# Reshaping a minibinder against a CheW-like domain-containing protein

The target, a CheW-like domain-containing protein from Bacillaceae: MNVCLDREVFLLLNSLEKRVKHLKEKYLVYSWMGQLFASSINEVVEVLDLNNMVKTSREEMKLTSWKNRTMPVLDPVSLLTIEETPITKQSKIVIIEAKNMKVGFLVEKIIGIEELKLEDMKEPNVSEKRFVKNTLGSYKIVDFGHFINADTLPLIKKALEINVSVVLNGEELLSQRWNEREAMLEELKLESLNFLIESNRRKIDDFYIDGMMRIHRMIEKM

The starting binder, 85 residues long: MSREEREFERFLNFNLSILRRIARIYAELDPDYTREDVNRLVDDSRRTFERLFYEEGEDMEDVLYGLAMVLYNAVDITREKNRRQ

Modelled complex:
Amino acid sequence: MNVCLDREVFLLLNSLEKRVKHLKEKYLVYSWMGQLFASSINEVVEVLDLNNMVKTSREEMKLTSWKNRTMPVLDPVSLLTIEETPITKQSKIVIIEAKNMKVGFLVEKIIGIEELKLEDMKEPNVSEKRFVKNTLGSYKIVDFGHFINADTLPLIKKALEINVSVVLNGEELLSQRWNEREAMLEELKLESLNFLIESNRRKIDDFYIDGMMRIHRMIEKM
Amino acid sequence: MSREEREFERFLNFNLSILRRIARIYAELDPDYTREDVNRLVDDSRRTFERLFYEEGEDMEDVLYGLAMVLYNAVDITREKNRRQ
């Protein structure tokens, strides 16, 4: 119990050694409204922090910068309910590829990447059929295409045309920050997560080396 | 040693050096976690990934993905340990 690092790593090592199921797939697990959701990492482009997220006065659309471009950020909770996903230090933006577009989606927090058994698939309940494709165990599998529709598409297209300087000069929505060590560990977690996401798509090459070197340099600063 | 085996060993050693550094940070945060625990963690991880690659014949990309998963979880656990201080 008291040595959490060893316990969790050994559990993961055992899981890797006992990997006999051929119908497991990798999923990014995250939360909204305290409930667990997941998406195949094949549709996940990247996970971003909220440090650069801003809101334009005209469209009320949340925006961030990504690879020196403007990225619109939608909040599925606010599109489905009268509530909003809180903007906190734990909140993240998941860039999803859907309907031939890359769009950011605000999530309450990232749990991690898990291998889920496709044999555990079940139909969603009636109230969720529009935006949940199915469940896998306790996780609800999101249909992000639902959120790219006649009401949101014009706003998304407008946002994609906004010069990134608007975002870079905008007033940030996230008001709190981690202390220095916390910030470094959170950045390392995020870098490691994105390395895993990109590694799923790439063969071992210069990308792998570059990613590991970035992680190494971050650790050396600590 | 084949080219593939040399590449595997290079990547394994590099990733394990990162894991060792993460575990050392964890040891700074947990007074019950010793240098011997760090060494054991790294050694057990090495044995596991070497077995997967050499004995089980798993594809190098899949084995190294598993190693990246270990690193991610080690970072996350260390981050949680730091937050609870």

The binder begins with three helices on a largely helical site. Its first helix lies along target residues Ile204 to Met222, its second meets target Leu5 to Glu17, and its third crosses target Leu185 to Leu196. Every structure and binding effect here is computed, not measured. Each mutant is made from, and compared with, the working design, the best so far.

## Tyr26→Phe/Leu41→Phe/Leu52→Glu/Arg79→Lys

Tyr26 and Leu41 touch target Leu5, Leu52 grazes target Leu16, and Arg79 pairs with target Glu186. Is this mutant a better, worse or equivalent binder?

Prediction: A far worse binder. No reliable pose emerges, so blame cannot be assigned.

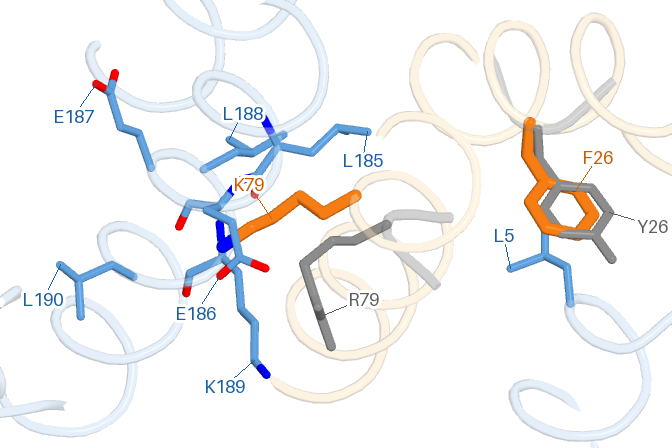
Arg79→Lys and Tyr26→Phe near target Glu186 and Leu5, with old side chains gray, new ones orange and target residues blue. Dashes in these pictures mark polar contacts in a single prediction; the text follows the consensus of the predictions, so the two can differ.

## Ala23→Leu/Thr48→Leu/Leu52→Met/Tyr72→Ser

Ala23 and Leu52 make only glancing contact, Thr48 meets target Leu13, and Tyr72 lies against target Leu193 and Leu196. What are these changes likely to do to binding?

Prediction: Likely diminish it. The placement becomes uncertain. Serine may leave too little to cover the target's leucines, though that change is not tested alone.

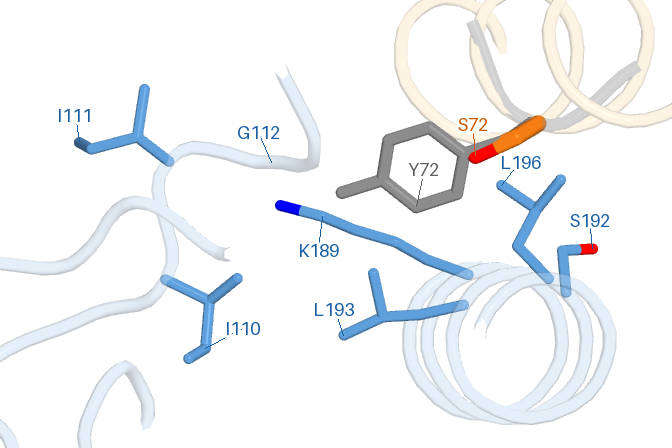
Tyr72→Ser beside target Ser192, Leu193 and Leu196.

## Tyr26→Gln/Leu29→Arg/Thr48→Asn/Asp62→Glu

Tyr26 covers target Leu5, Leu29 brushes target Arg181, Thr48 touches target Leu13, and Asp62 has no lasting partner. What happens to binding with these changes?

Prediction: It gets weaker, with no dependable pose. Polar groups beside target leucines, or one arginine facing another, could contribute.

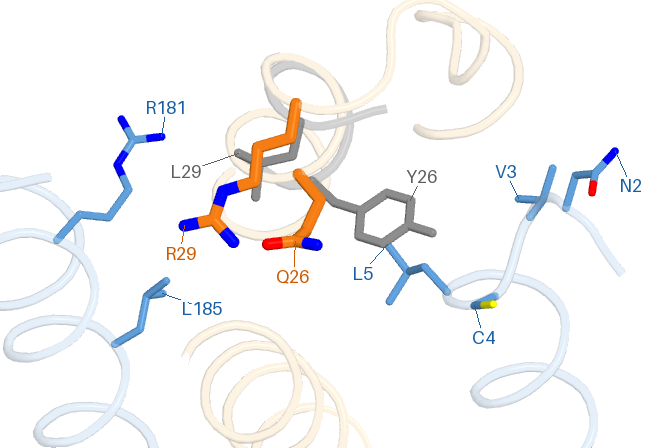
Tyr26→Gln and Leu29→Arg near target Leu5 and Arg181.

## Tyr26→Gln

What is the consequence for target engagement of replacing only this ring, which rests on target Leu5?

Prediction: Probably much weaker engagement. This change suffices to unsettle the pose, suggesting that glutamine is a poor substitute for an aromatic face against leucine.

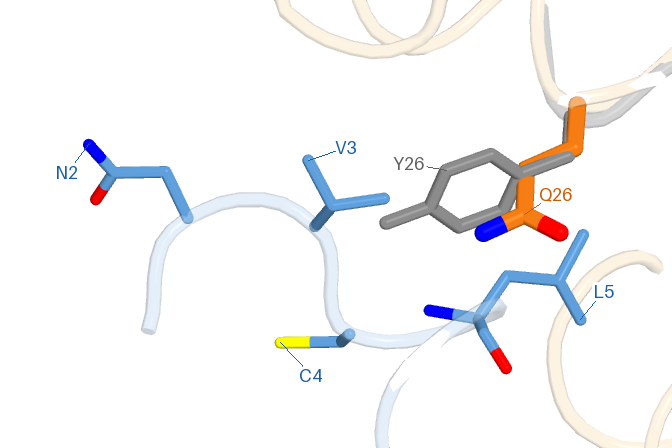
Tyr26→Gln beside target Val3 and Leu5.

## Arg21→Gln/Glu58→Phe

Arg21 hydrogen-bonds to target His216 and pairs with target Glu220, while Glu58 pairs with target Arg19. Does this mutant weaken or strengthen the grip?

Prediction: It weakens it greatly, and the model finds no convincing pose. Removing both salt bridges is a plausible cause.

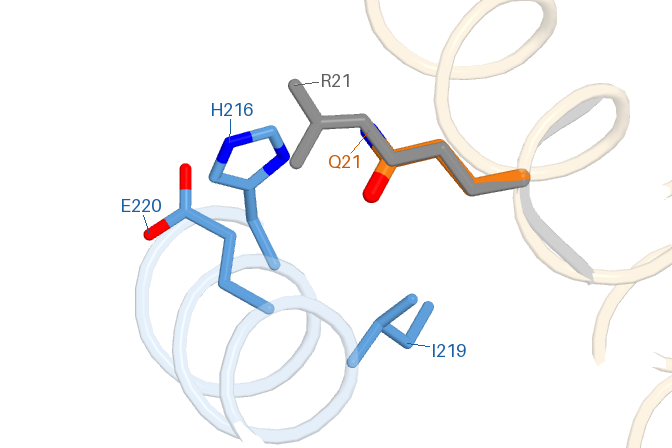
Arg21→Gln near target His216, Ile219 and Glu220.

## Ala68→Ile

Ala68, in the third helix, sits against target Phe195 and Leu196. What's the likely effect of isoleucine?

Prediction: Likely a large loss in binding, without a trustworthy pose. The branched side chain probably overfills a tight space.

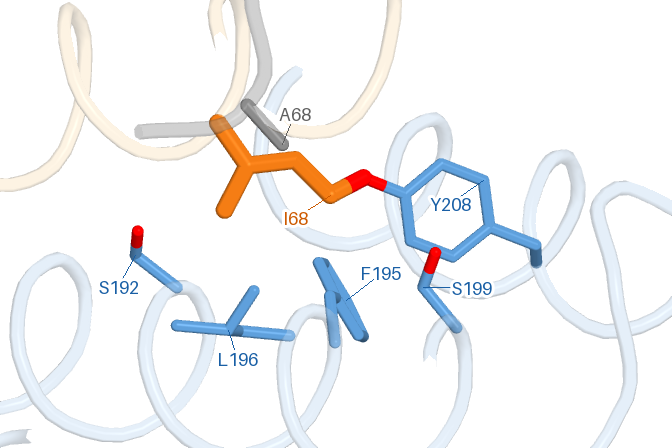
Ala68→Ile beside target Phe195 and Leu196.

## Asn15→Gly

Asn15, in the first helix, hydrogen-bonds to target Tyr208 and touches target Met212. Does glycine make a better, worse or equivalent binder?

Prediction: A far better binder, which becomes the working design. The pose shifts, and Gly15 just grazes target Phe195. Binder Phe11 leaves target Tyr208 for Phe195, Glu198 and Ser199, while binder Phe14 leaves target Met212 and Met213. Removing the side chain may let the helix settle over the target's Phe195 ring, apparently worth more than the hydrogen bond.

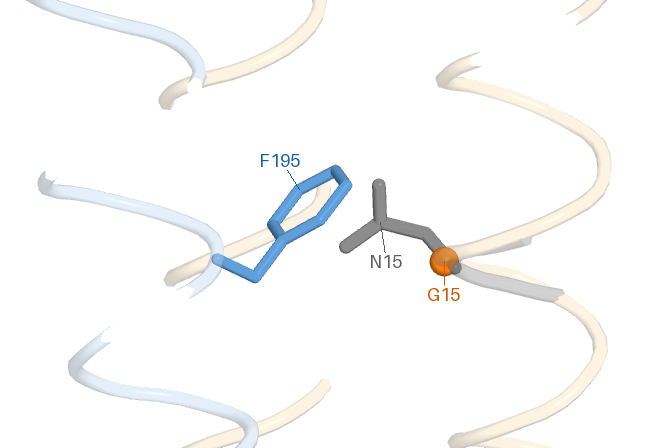
Asn15→Gly beside target Phe195.

## Leu67→Lys/Ala74→Asp

Leu67 contacts target Phe195, and Ala74 lightly touches target Leu5. What are these changes likely to do to binding?

Prediction: Likely diminish it sharply. No reliable pose remains. Both put a charge beside a hydrophobic target residue, where shedding water is probably costly.

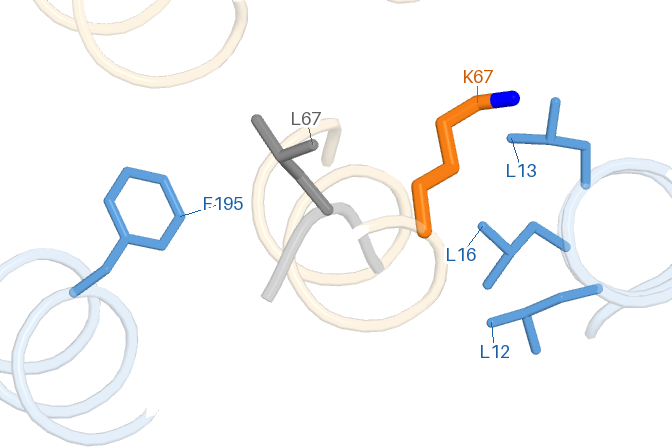
Leu67→Lys near target Leu12, Leu13, Leu16 and Phe195.

## Glu61→Lys/Lys81→Met

Glu61 forms a salt bridge with target Lys26, and Lys81 skims target Asn2. What happens to binding with this pair?

Prediction: It is roughly unchanged, and the working design stays. Lys61 hydrogen-bonds to the backbone of target Asn200, Met81 brushes target Val3, and binder Arg40 pairs with target Asp6. These contacts may offset the lost bridge.

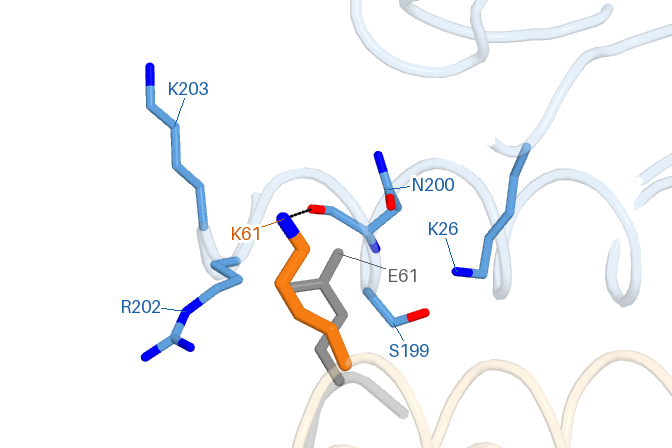
Glu61→Lys near target Lys26, Asn200 and Arg202.

## Phe14→Arg/Leu41→Phe

Phe14 now rests on target Phe195, and Leu41 on target Leu5, Asp6 and Val9. What is the consequence for target engagement?

Prediction: Probably stronger engagement, and both changes are carried forward. Arg14 keeps the Phe195 contact and adds a salt bridge to target Glu198. Phe41 has no steady contact here, while binder Leu64 reaches target Phe195. Arginine seems suited to a ring with an acid beside it, but the pair shares the credit.

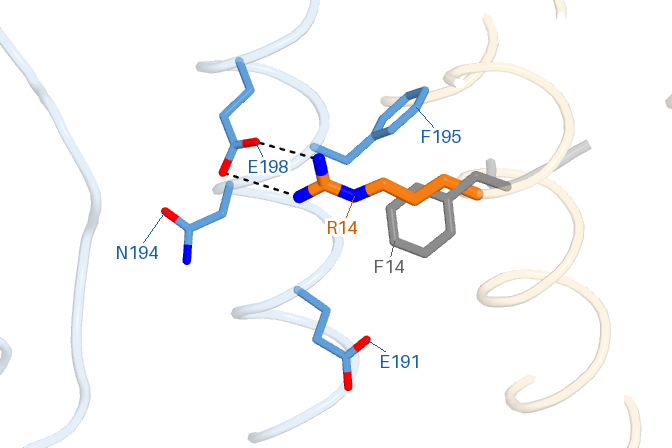
Phe14→Arg beside target Phe195 and Glu198.

## Ile18→Tyr/Ile22→Met

In the first helix, Ile18 touches target Glu191 and Ile22 touches target Leu188. Does this mutant weaken or strengthen the grip?

Prediction: It weakens it greatly. Tyr18 extends to target Phe195, binder Arg14 loses that ring, and Met22 trades target Leu188 for Leu5. The longer side chains may disturb how the helix sits.

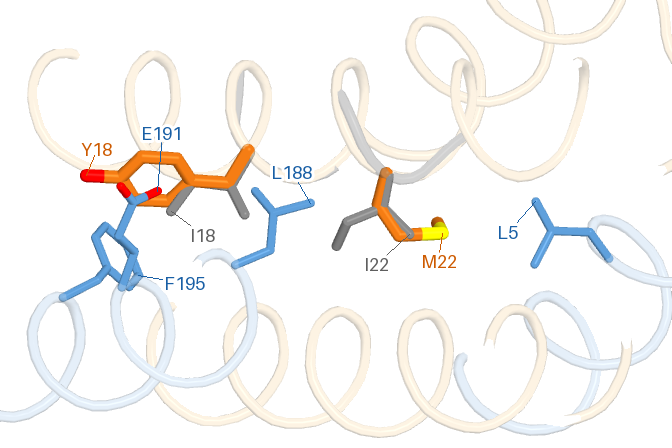
Ile18→Tyr and Ile22→Met near target Leu5, Leu188, Glu191 and Phe195.

## Phe11→Ile/Arg21→Glu

Phe11 covers target Phe195, Glu198 and Ser199. Arg21 now lies on target Leu188 and pairs with target Glu191. What's the likely effect?

Prediction: Likely a large loss in binding. Ile11 keeps Phe195 and meets target Arg202 but loses its other partners. Glu21 keeps Leu188 without the salt bridge. Reduced packing and an unsuitable charge could both matter.

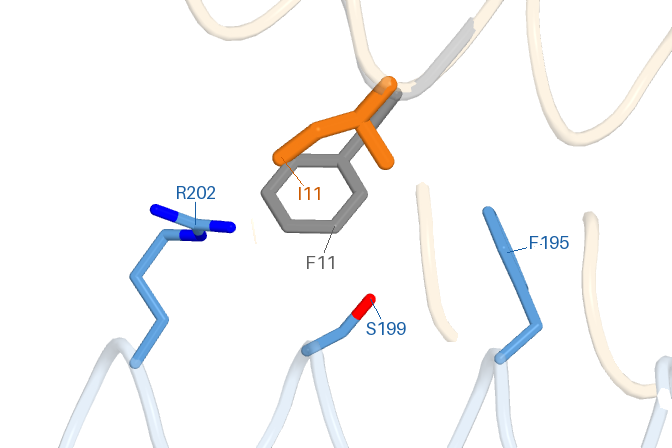
Phe11→Ile near target Phe195, Ser199 and Arg202.

## Ile25→Val/Leu64→Phe/Ala68→Ser/Asn82→Arg

Ile25 spans target Arg181, Met184 and Leu185. Leu64 and Ala68 touch target Phe195, and Asn82 hydrogen-bonds to target Glu182. Is this mutant better, worse or equivalent?

Prediction: A worse binder. Val25 retains only Met184, Ser68 loses Phe195, and Phe64 keeps the leucine's partners. Arg82 gains a salt bridge to Glu182, which seemingly cannot repay the lost packing.

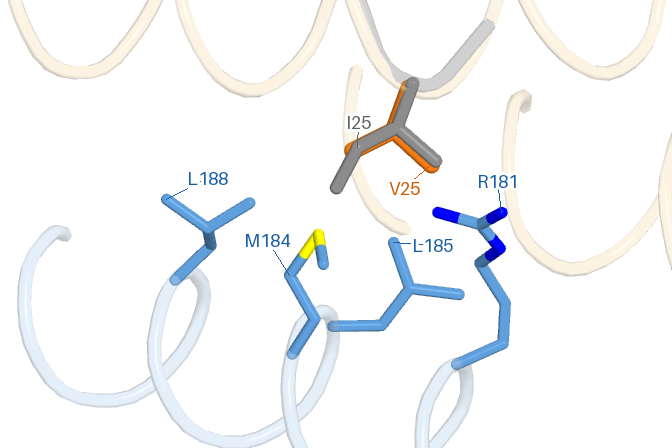
Ile25→Val near target Arg181, Met184 and Leu185.

## Phe53→Tyr/Glu61→Gln

Phe53 has no steady target contact. Glu61 pairs with target Lys26, and its backbone hydrogen-bonds to target Asn200. What are these changes likely to do to binding?

Prediction: Likely nothing, so neither is kept. Tyr53 stays out of contact. Gln61 loses the bridge, keeps Asn200 and hydrogen-bonds to the backbone of target Arg201. As with lysine, the negative charge here appears dispensable.

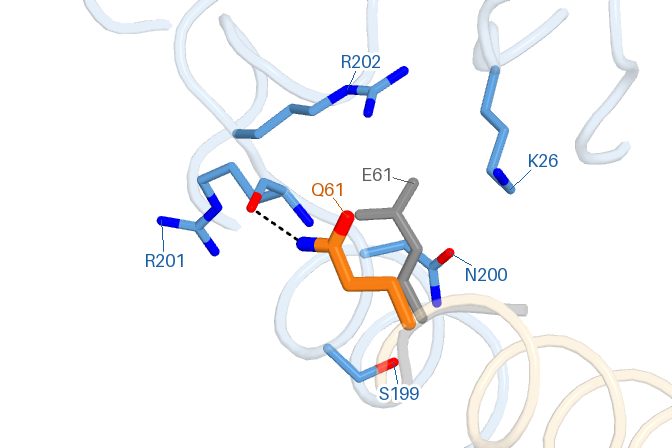
Glu61→Gln near target Lys26, Asn200 and Arg201.

## Thr48→Phe/Gly66→Asp/Tyr72→Leu/Asn73→Lys

Thr48, Gly66 and Asn73 have no lasting target contacts in the working design, while Tyr72 touches target Lys189, Ser192 and Leu193. What happens to binding with these changes?

Prediction: It improves, and all four are kept. Phe48 settles on target Phe10 and Leu13. Asp66 touches target Leu16 and pairs with target Arg19, despite nearby Glu17. Leu72 retains Ser192 and Leu193, and Lys73 reaches target Leu12. Broader coverage of this hydrophobic face may outweigh the salt bridges lost to target Lys189 and Glu182, though no change is isolated.

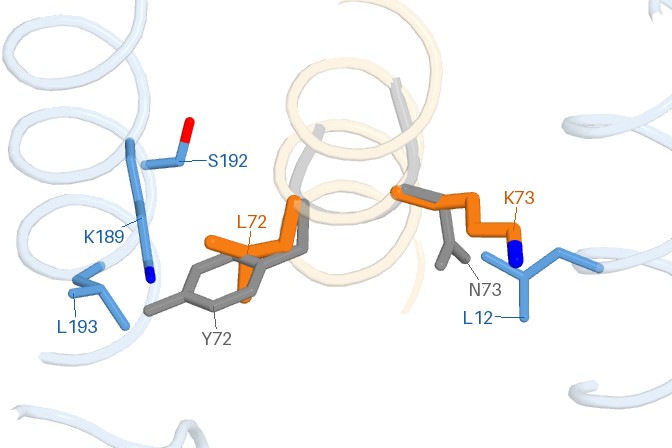
Tyr72→Leu and Asn73→Lys near target Leu12, Ser192 and Leu193.

## The resulting design

The best design overall carries Phe14→Arg/Asn15→Gly/Leu41→Phe/Thr48→Phe/Gly66→Asp/Tyr72→Leu/Asn73→Lys. It has a confidently modelled interface and is predicted to bind far better than the starting binder.

Its sequence: MSREEREFERFLNRGLSILRRIARIYAELDPDYTREDVNRFVDDSRRFFERLFYEEGEDMEDVLYDLAMVLLKAVDITREKNRRQ

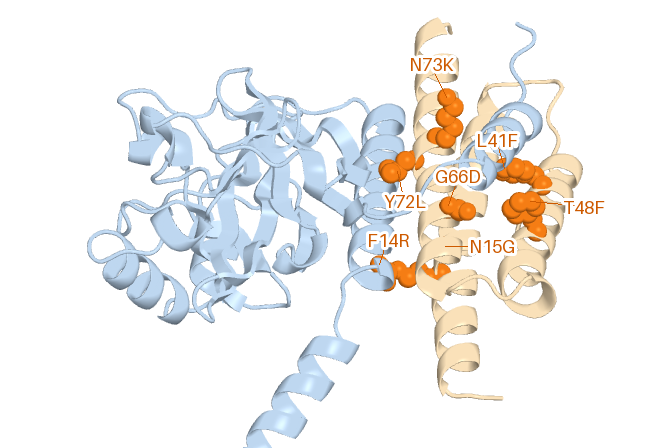
The complete complex, with the target pale blue, the binder pale orange and changed side chains as orange spheres.

## What does this target want from a binder?

The predictions favor close hydrophobic packing around target Phe195, supplied by binder Phe11, Leu64, Leu67 and Leu71, with glycine at 15 and alanine at 68. Binder Ile22 and Ile25 cover target Met184, Leu185 and Leu188 between them. On the target's Leu5 to Leu13 helix, the favored design places aromatic rings: Tyr26, Tyr33, Phe48 and Phe41, which makes contact in the final model.

Complementary charges accompany this packing, with binder Arg14, Arg21 and Asp66 meeting target Glu198, Glu191 and Arg19. Binder position 61 tolerates negative, neutral or positive polar side chains.

The clearest things to avoid are isoleucine at binder position 68 and glutamine at 26, each tested alone in the starting pose. Combined changes also argue, less directly, against charges at 67 and 74, longer residues at 18 and 22, smaller ones at 11 and 25, and removing the positive charge at 21.